# Side-chain edits in a nanobody against a 14-3-3 protein

The starting design was a 120-residue nanobody (VHH) lying across the helices of a 14-3-3 domain-containing protein from Bilateria. All structures and outcomes described here are predictions from a structural model, plausible but not verified by experiment.

Target sequence: MSTVDKEELVQKAKLAEQSERYDDMAQAMKSVTETGVELSNEERNLLSVAYKNVVGARRSSWRVISSIEQKTEASARKQQLAREYRERVEKELREICYEVLRFK

Starting nanobody: QWQLVESGGGLVQAGGSLRLSCTASGFALEPLLVAWYRQTAGNEREWVAFINTGISPEYAKSVKGRFTISRDNAKNTVYLQMNSLKPEDTAVYYCATFLKDESGYWRLHWGQGTPVTVSS

Backbone model:
Amino acid sequence: MSTVDKEELVQKAKLAEQSERYDDMAQAMKSVTETGVELSNEERNLLSVAYKNVVGARRSSWRVISSIEQKTEASARKQQLAREYRERVEKELREICYEVLRFK
Amino acid sequence: QWQLVESGGGLVQAGGSLRLSCTASGFALEPLLVAWYRQTAGNEREWVAFINTGISPEYAKSVKGRFTISRDNAKNTVYLQMNSLKPEDTAVYYCATFLKDESGYWRLHWGQGTPVTVSS
Repeated sequence: MSTVDKEELVQKAKLAEQSERYDDMAQAMKSVTETGVELSNEERNLLSVAYKNVVGARRSSWRVISSIEQKTEASARKQQLAREYRERVEKELREICYEVLRFK
Repeated sequence: QWQLVESGGGLVQAGGSLRLSCTASGFALEPLLVAWYRQTAGNEREWVAFINTGISPEYAKSVKGRFTISRDNAKNTVYLQMNSLKPEDTAVYYCATFLKDESGYWRLHWGQGTPVTVSS
């Protein structure tokens, strides 16, 4: 079984950034942090850019869904669907926040 | 540029309460992940709680049910209400947020800390 190379992961993060795939970028940089090696300034910046974008995307989604949930009060079926989706986004955001807090 | 300042620490008897404040200048806290950490002498900082718009606050197991994190956007301040304090809560308390440093790199950035001592 081959060992995942930090330099390969950093390169994957840069490709993900160039293609605006911030979830992939965050996953790649999370994997870099899990190697246990101290991050360079460039690597810290890549990590930060990735997580700023993925947090921002979840917060934006959350605001939209919350607005829909409030506006569909008259339809219990539609409101339940919106609530379930909001809760899924909240779970994702919470997990991402925990990941950010573990970075050094 | 920007600054985080913790306040509200002090000496309190076990079972007592304190409210810590973390006030930012130079930037708004509302759109950011803000966390409280604490550090005892000779140990690494340990996470205590965080707040982020869009989710309910989260807490370390050791403080859940006793501590409450909240935010006042008008004062650009995050609070940590600490109730039912125990001697093991004695530490220097720091707030942190994720920002660019003066070198242009994104990092968790810390205030100066506010000491809390809980006597038995």

Numbering runs sequentially along each chain and follows no antibody scheme.

The binder's Leu33, Tyr37, Trp47 and Phe50 covered a hydrophobic patch made of target Cys97, Tyr98, Val100 and Leu101. CDR2 continued along that helix, with Ile55 against target Glu90, Leu93 and Arg94, and Glu58 paired with the same arginine. CDR1 met target Arg59, while CDR3 reached the target stretch from Asn41 to Lys52.

Each design below was built from, and compared with, the best one up to that point, called the reference.

## Glu30 to Asp, Glu58 to Tyr and Arg107 to Gln

In the starting binder, Glu30 formed a salt bridge with target Arg59, Glu58 engaged target Arg94 and Tyr98, and Arg107 hydrogen-bonded to target Asn41. With all three replaced, computed binding fell sharply, and the start remained the reference. The nanobody could not be placed reliably, so there were no new contacts to read. Disrupted charge pairing may have contributed, but no single edit could be blamed.

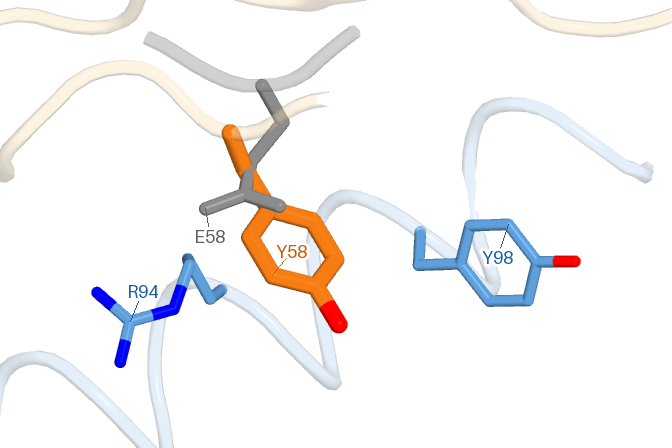
Binder Glu58 to Tyr, with the old side chain in gray, the new one in orange, and target Arg94 and Tyr98 in blue. In every panel, a dashed line is a polar contact in that particular model; the text goes by what most predictions agree on, which may be fewer bonds.

## Pro31 to Asp and Asn52 to Leu

Binder Pro31 had a backbone hydrogen bond to target Arg59, and binder Asn52 rested on target Cys97. The two edits were expected to enhance affinity, and this design became the reference.

Asp31 kept the backbone bond and added a salt bridge to Arg59. Leu52 lay against that arginine and target Leu93, and binder Thr53 gained its own backbone bond to Arg59. Arginine offers a charged tip and a hydrocarbon stem, and the pair probably suited both, though their shares could not be separated.

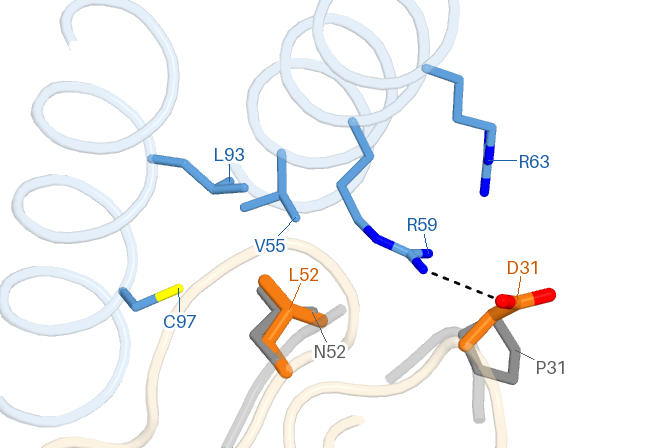
Binder Pro31 to Asp and Asn52 to Leu, near target Arg59, Leu93 and Cys97.

## Tyr105 to Glu

Tyr105 in CDR3 leaned on target Asn41 and Asn45. Computed binding went down when glutamate took its place. The new side chain only grazed those asparagines, and binder Trp106 lost a backbone hydrogen bond to Asn45. A broad ring likely covered this helix surface better than a flexible carboxylate, which is costly to take out of water.

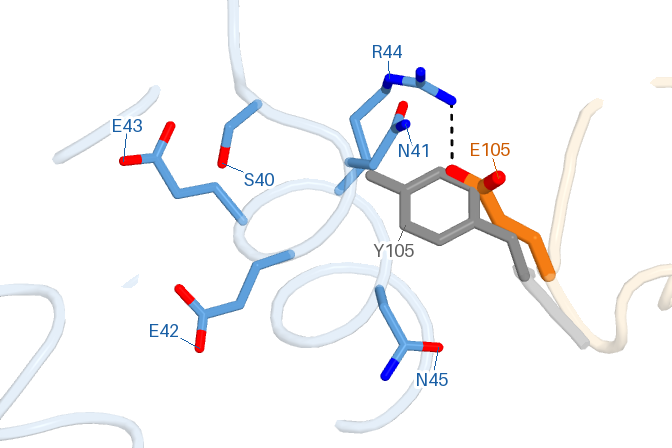
Binder Tyr105 to Glu, beside target Asn41, Arg44 and Asn45.

## Glu58 to Asp, Phe98 to Glu and Tyr105 to Glu

Before these edits, binder Glu58 held target Arg94 and Tyr98, binder Phe98 touched target Val100, and binder Tyr105 met target Asn41 and Asn45. Predicted affinity stayed about the same, and the reference was kept.

Asp58 preserved the salt bridge and hydrogen bond, and Glu105 touched Asn45. Glu98 paired with target Lys52 and Lys104 and hydrogen-bonded to target Ser48. Those gains may have offset the missing tyrosine and some lost packing on target Leu93 and Leu101.

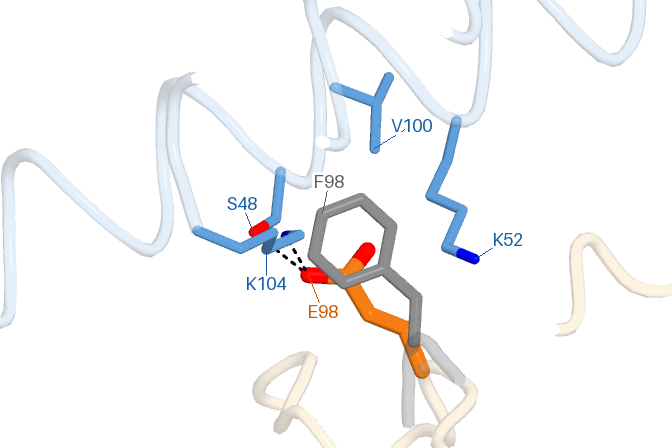
Binder Phe98 to Glu, among target Ser48, Lys52, Val100 and Lys104.

## Leu52 to Asp, Glu58 to Asp and Tyr105 to Glu

The same edits at binder positions 58 and 105 were combined with an acid in place of Leu52, which had contacted target Arg59 and Leu93. This combination was expected to reduce affinity.

Asp52 formed a salt bridge with Arg59, but binder Asp31 lost its own, and the backbone bond from binder Thr53 disappeared. The new acid seemed merely to displace an existing partner. Its cost was uncertain, because Tyr105 to Glu was unfavorable even alone.

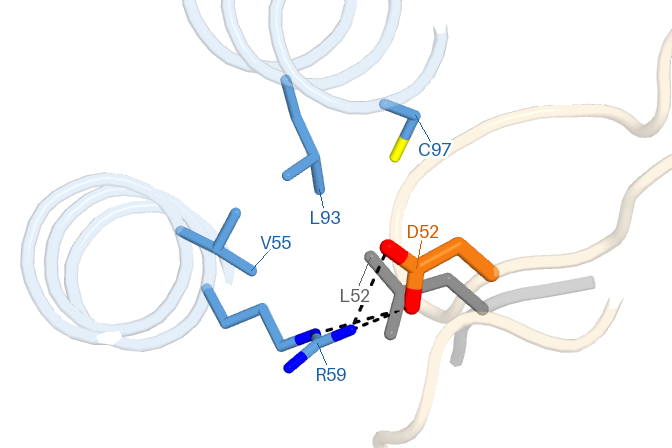
Binder Leu52 to Asp, with target Val55, Arg59, Leu93 and Cys97.

## Asp31 to Glu and Leu33 to Tyr

In CDR1, Asp31 bound target Arg59, while Leu33 sat on target Cys97, Val100 and Leu101. Enlarging both left computed binding essentially unchanged, and neither edit was retained. Glu31 reached target Arg63 as well as Arg59 but gave up the backbone bond. Tyr33 kept Cys97 and Val100 and lost Leu101. The gains and losses plausibly cancelled.

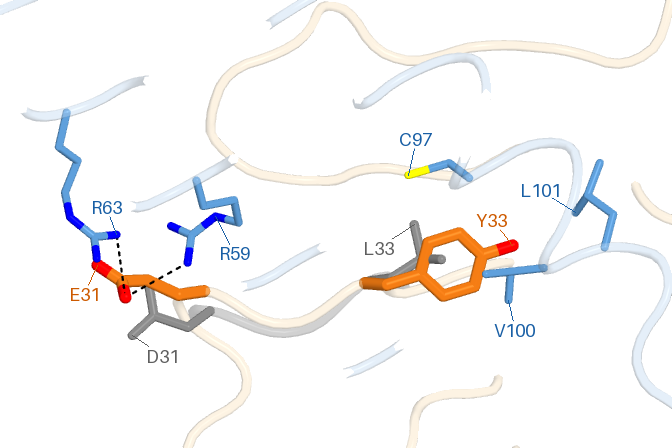
Binder Asp31 to Glu and Leu33 to Tyr, with target Arg59, Arg63, Cys97, Val100 and Leu101.

## Phe50 to Tyr and Tyr105 to Gln

Binder Phe50 nestled against target Cys97, Tyr98 and Leu101, and binder Tyr105 against target Asn41 and Asn45. A large drop in computed binding followed these edits, with no dependable bound arrangement. A hydroxyl may have been unwelcome in the hydrophobic patch, and losing the ring at 105 may have added to the cost, but no contacts were available to check either idea.

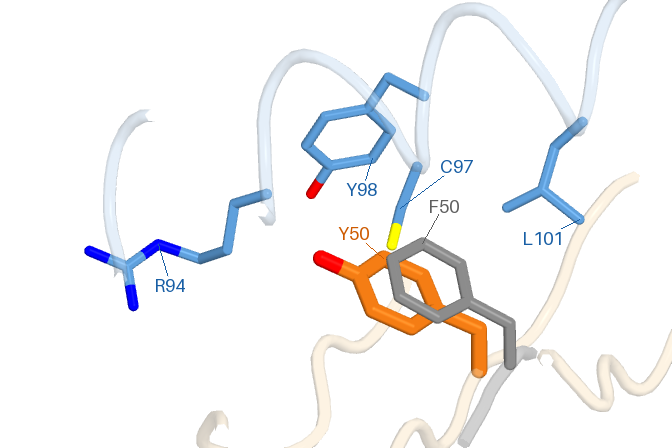
Binder Phe50 to Tyr, facing target Cys97, Tyr98 and Leu101.

## Leu52 to Asn, Ser56 to Pro and Tyr105 to Glu

This design replaced binder Leu52, which touched target Arg59 and Leu93, binder Ser56, which hydrogen-bonded to target Arg94, and again the CDR3 tyrosine. Computed binding went down.

Asn52 hydrogen-bonded to Arg59 while binder Asp31 lost its salt bridge, echoing the exchange seen with Asp52. Pro56 made no lasting contact, and Glu105 only skimmed the target. Any of these changes could have contributed.

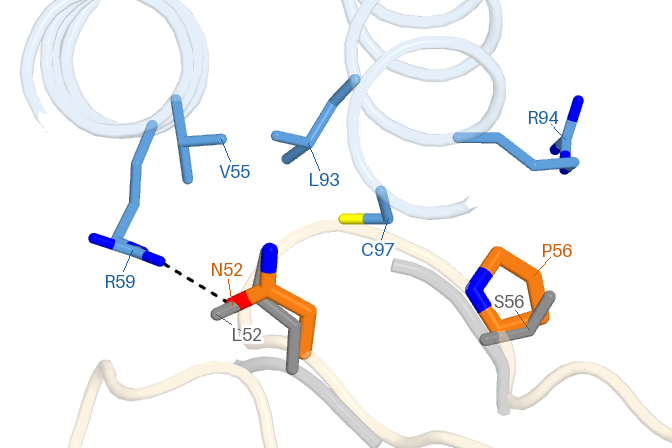
Binder Leu52 to Asn and Ser56 to Pro, near target Arg59, Leu93 and Arg94.

## Leu52 to Tyr

Here binder Leu52, lying against target Arg59 and Leu93, was edited alone. The swap was expected to leave affinity much as it was, so leucine stayed. Tyrosine kept both partners and also reached target Val55 and Cys97, while binder Trp106 lost its backbone bond to target Asn45. The site apparently had room for a ring but offered no net reward for it.

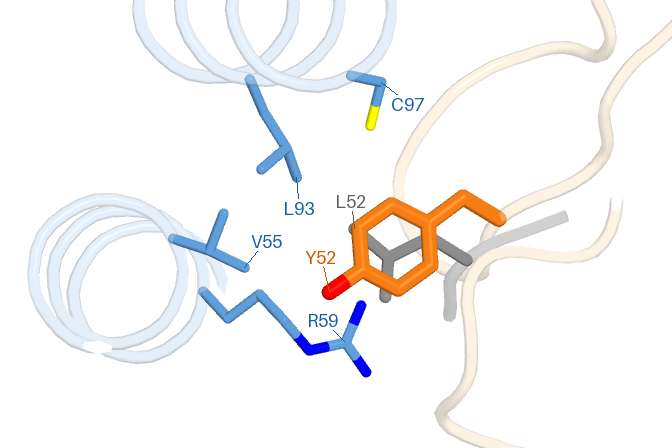
Binder Leu52 to Tyr, amid target Val55, Arg59, Leu93 and Cys97.

## Ser56 to Met, Lys100 to Glu and Arg107 to Gly

Binder Ser56 hydrogen-bonded to target Arg94, whereas binder Lys100 and Arg107 had no persistent partner in the reference. Computed binding went up, and all three edits were carried forward.

Glu100 formed a salt bridge with target Lys52, and binder Trp106 picked up target Tyr51. Neither Met56 nor Gly107 engaged the target steadily. Reversing a charge near a target lysine was the most natural explanation, although that edit was never tested alone.

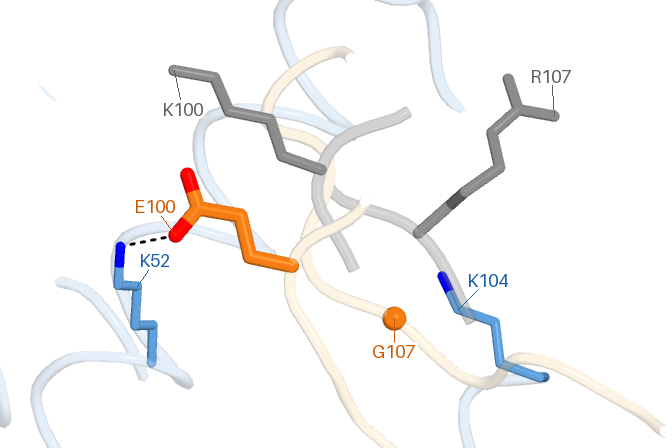
Binder Lys100 to Glu and Arg107 to Gly, with target Lys52 and Lys104.

## Glu58 to Met

Binder Glu58 lay against target Arg94 and Tyr98, with a salt bridge to the first and a hydrogen bond to the second. Methionine was expected to reduce affinity. It still touched both residues but made neither polar bond, which suggested that the carboxylate mattered beyond the space it filled. That also fitted aspartate keeping both bonds earlier.

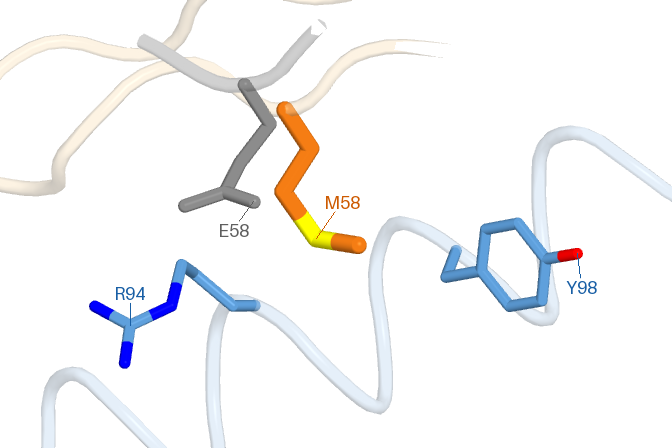
Binder Glu58 to Met, next to target Arg94 and Tyr98.

## Gly107 to Arg

Binder Gly107 had no regular contact with the target, and this edit returned it to the starting residue. Computed binding rose, giving a new reference.

Arg107 now hydrogen-bonded to target Asn45. Binder Gly104 gained a backbone bond to target Lys52 and binder Tyr105 reached target Val49, although binder Tyr37 and Trp106 lost some packing. Replacing a flexible glycine may have helped settle CDR3. The earlier triple edit had therefore probably succeeded in spite of its glycine.

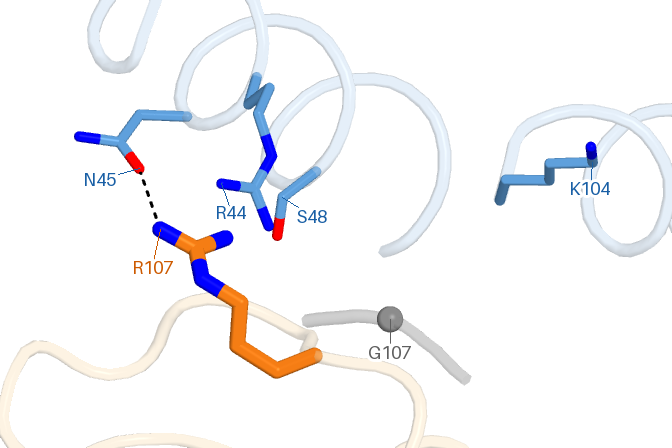
Binder Gly107 to Arg, near target Arg44, Asn45 and Ser48.

## Phe50 to Leu

The ring of binder Phe50 spanned target Cys97, Tyr98 and Leu101. With leucine there, computed binding went down steeply. Leu50 kept Tyr98 and Leu101 but no longer reached Cys97, and binder Ala35 came away from Leu101. Hydrophobic character alone seemed insufficient, and the patch likely needed the size and flat shape of phenylalanine.

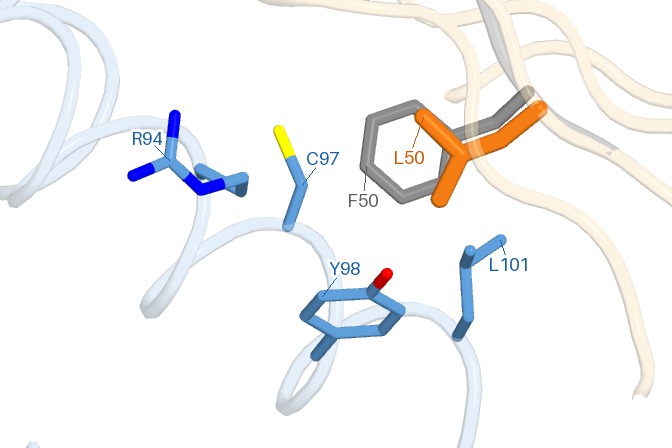
Binder Phe50 to Leu, opposite target Cys97, Tyr98 and Leu101.

## Gly54 to Leu

Gly54 in CDR2 made a backbone hydrogen bond to target Trp62. Adding a leucine side chain was expected to reduce affinity. Leu54 rested on Trp62 without that bond, binder Asp31 switched its salt bridge from target Arg59 to Arg63, and binder Leu52 left Arg59. The branched side chain may have disturbed the arrangement around that arginine.

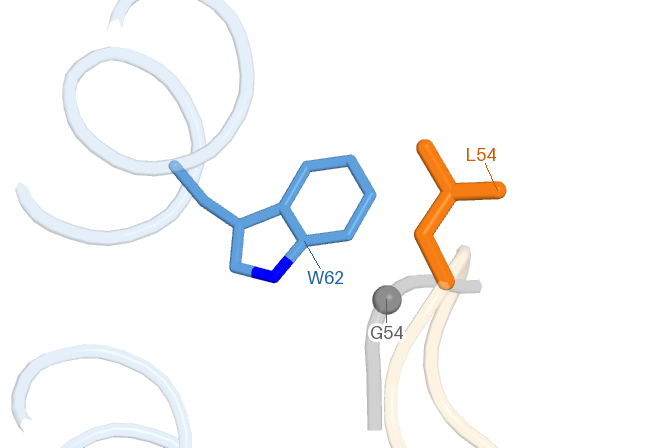
Binder Gly54 to Leu, beside target Trp62.

## Ile55 to Leu

Binder Ile55, which contacted target Glu90, Leu93 and Arg94, was exchanged for its isomer. Computed binding went up, and this design took over as the reference.

Leu55 touched the same residues, and binder Gly54 actually lost its bond to target Trp62, so the contacts did not explain the gain. Moving the branch point away from the backbone may have eased the fit.

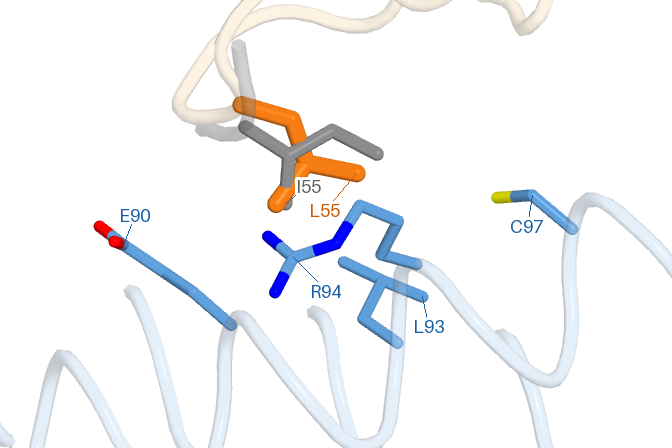
Binder Ile55 to Leu, alongside target Glu90, Leu93 and Arg94.

## Leu52 to Asn, Leu55 to Ile and Tyr105 to Glu

Binder Leu52 met target Arg59 and Leu93, binder Leu55 met target Glu90, Leu93 and Arg94, and binder Tyr105 by now covered target Asn45, Ser48 and Val49. Together, the edits were expected to reduce affinity greatly.

Ile55 kept the same neighbors, but Asn52 touched only target Cys97, Glu105 hardly reached the surface, and binder Asp31 traded target Arg59 for Arg63 as its ionic partner. Several separate penalties probably accumulated.

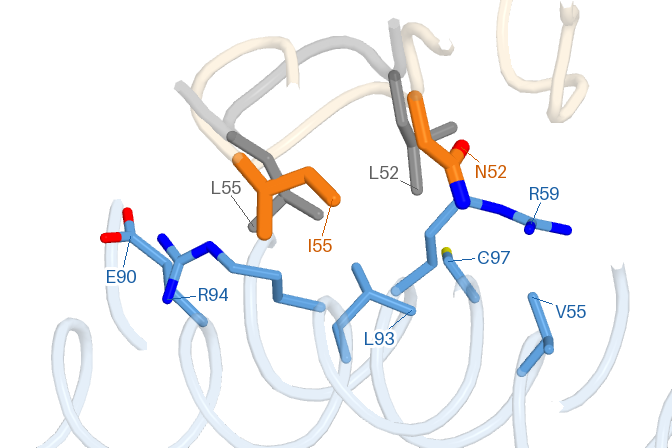
Binder Leu52 to Asn and Leu55 to Ile, with target Arg59, Glu90, Leu93, Arg94 and Cys97.

## Tyr105 to Glu on the Leu55 reference

This design isolated the edit at binder Tyr105, whose ring lay over target Asn45, Ser48 and Val49. Computed binding declined. Glu105 merely brushed Asn45 and Ser48, and hydrogen bonds were lost from binder Gly104 to target Lys52 and from binder Arg107 to target Asn45. The tyrosine likely helped position its loop neighbors as well as covering the helix.

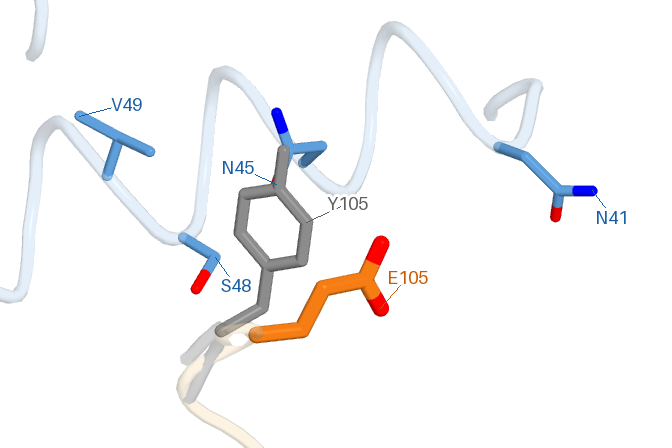
Binder Tyr105 to Glu, by target Asn45, Ser48 and Val49.

## Gly54 to Phe

In this reference, binder Gly54 had only glancing contact with target Trp62 and Glu90. Phenylalanine made little difference to computed binding and was not adopted. Its ring lay against target Trp62 and Arg63, perhaps balancing the loss of contact between binder Leu52 and target Arg59. Bulk could thus be tolerated here, though leucine had been tried on a different reference and was not directly comparable.

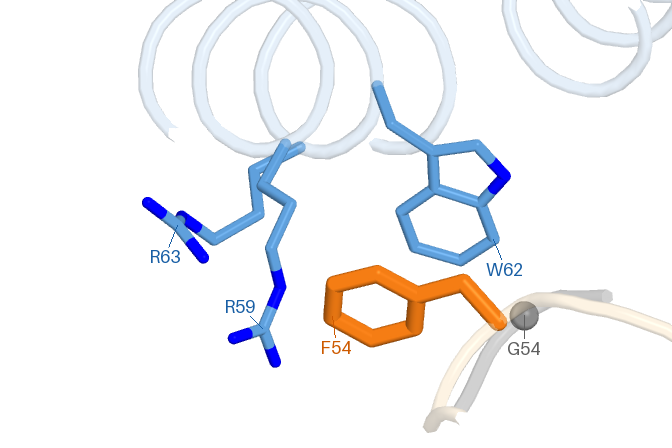
Binder Gly54 to Phe, near target Arg59, Trp62 and Arg63.

## Tyr105 to His

A smaller, more polar ring replaced binder Tyr105 over target Asn45, Ser48 and Val49. The edit was expected to reduce affinity. His105 hydrogen-bonded to Asn45 but left Ser48 and Val49, and binder Glu100 and Gly104 lost their bonds to target Lys52. As with glutamate, a polar group apparently could not replace the reach of tyrosine.

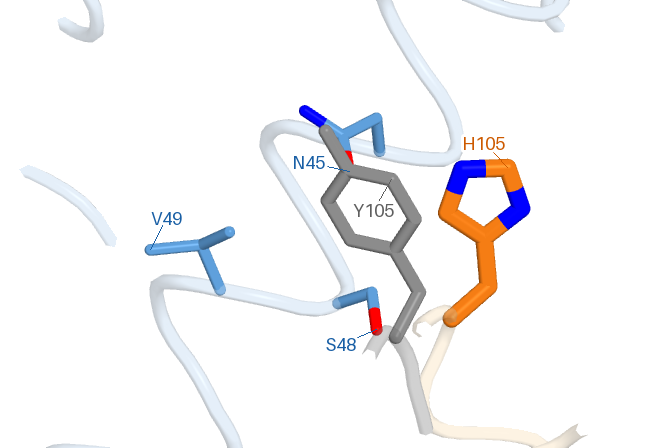
Binder Tyr105 to His, with target Asn45, Ser48 and Val49.

## The best design: Asp31, Leu52, Leu55, Met56 and Glu100

The design produced by Ile55 to Leu ranked highest overall, with a confidently modelled interface and computed binding far above the start. It also carried Pro31 to Asp, Asn52 to Leu, Ser56 to Met and Lys100 to Glu.

Its sequence: QWQLVESGGGLVQAGGSLRLSCTASGFALEDLLVAWYRQTAGNEREWVAFILTGLMPEYAKSVKGRFTISRDNAKNTVYLQMNSLKPEDTAVYYCATFLEDESGYWRLHWGQGTPVTVSS

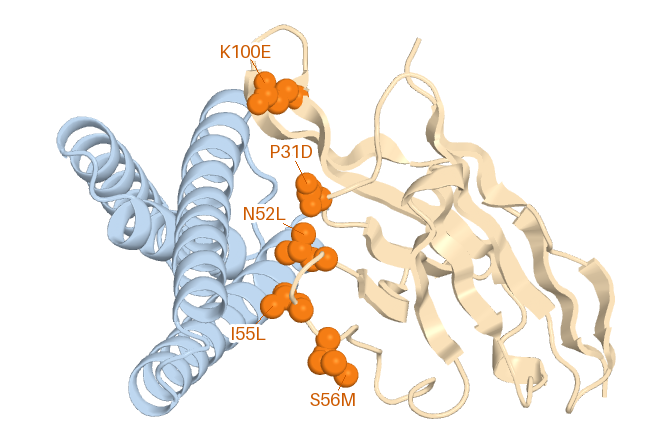
The whole final complex, with the target in pale blue, the binder in pale orange, and side chains that differ from the start as orange spheres.

## What this target wants from a binder

The predictions favored a hydrophobic center flanked by acids that met the target's basic residues. At the center, binder Phe50 covered target Cys97, Tyr98 and Leu101, supported by binder Leu33, Ala35, Tyr37 and Trp47. Near target Leu93, leucine was preferred to isoleucine at binder position 55, and leucine or tyrosine served about equally at 52.

Around that center, the favored designs placed acids at binder positions 31, 58 and 100, facing target Arg59, Arg94 and Lys52 respectively. Only at 58 was the acid's value shown by a single edit. In CDR3, the predictions favored Tyr105 and Arg107 near target Asn45, on either side of the unedited Trp106.

They argued against shrinking binder Phe50, removing the charge at 58, putting leucine at 54, or replacing Tyr105 with a smaller polar residue. Tyrosine at 50 and small polar residues at 52 were also suspect, though they were judged only alongside other edits. A new contact often brought no predicted benefit when it displaced an existing one.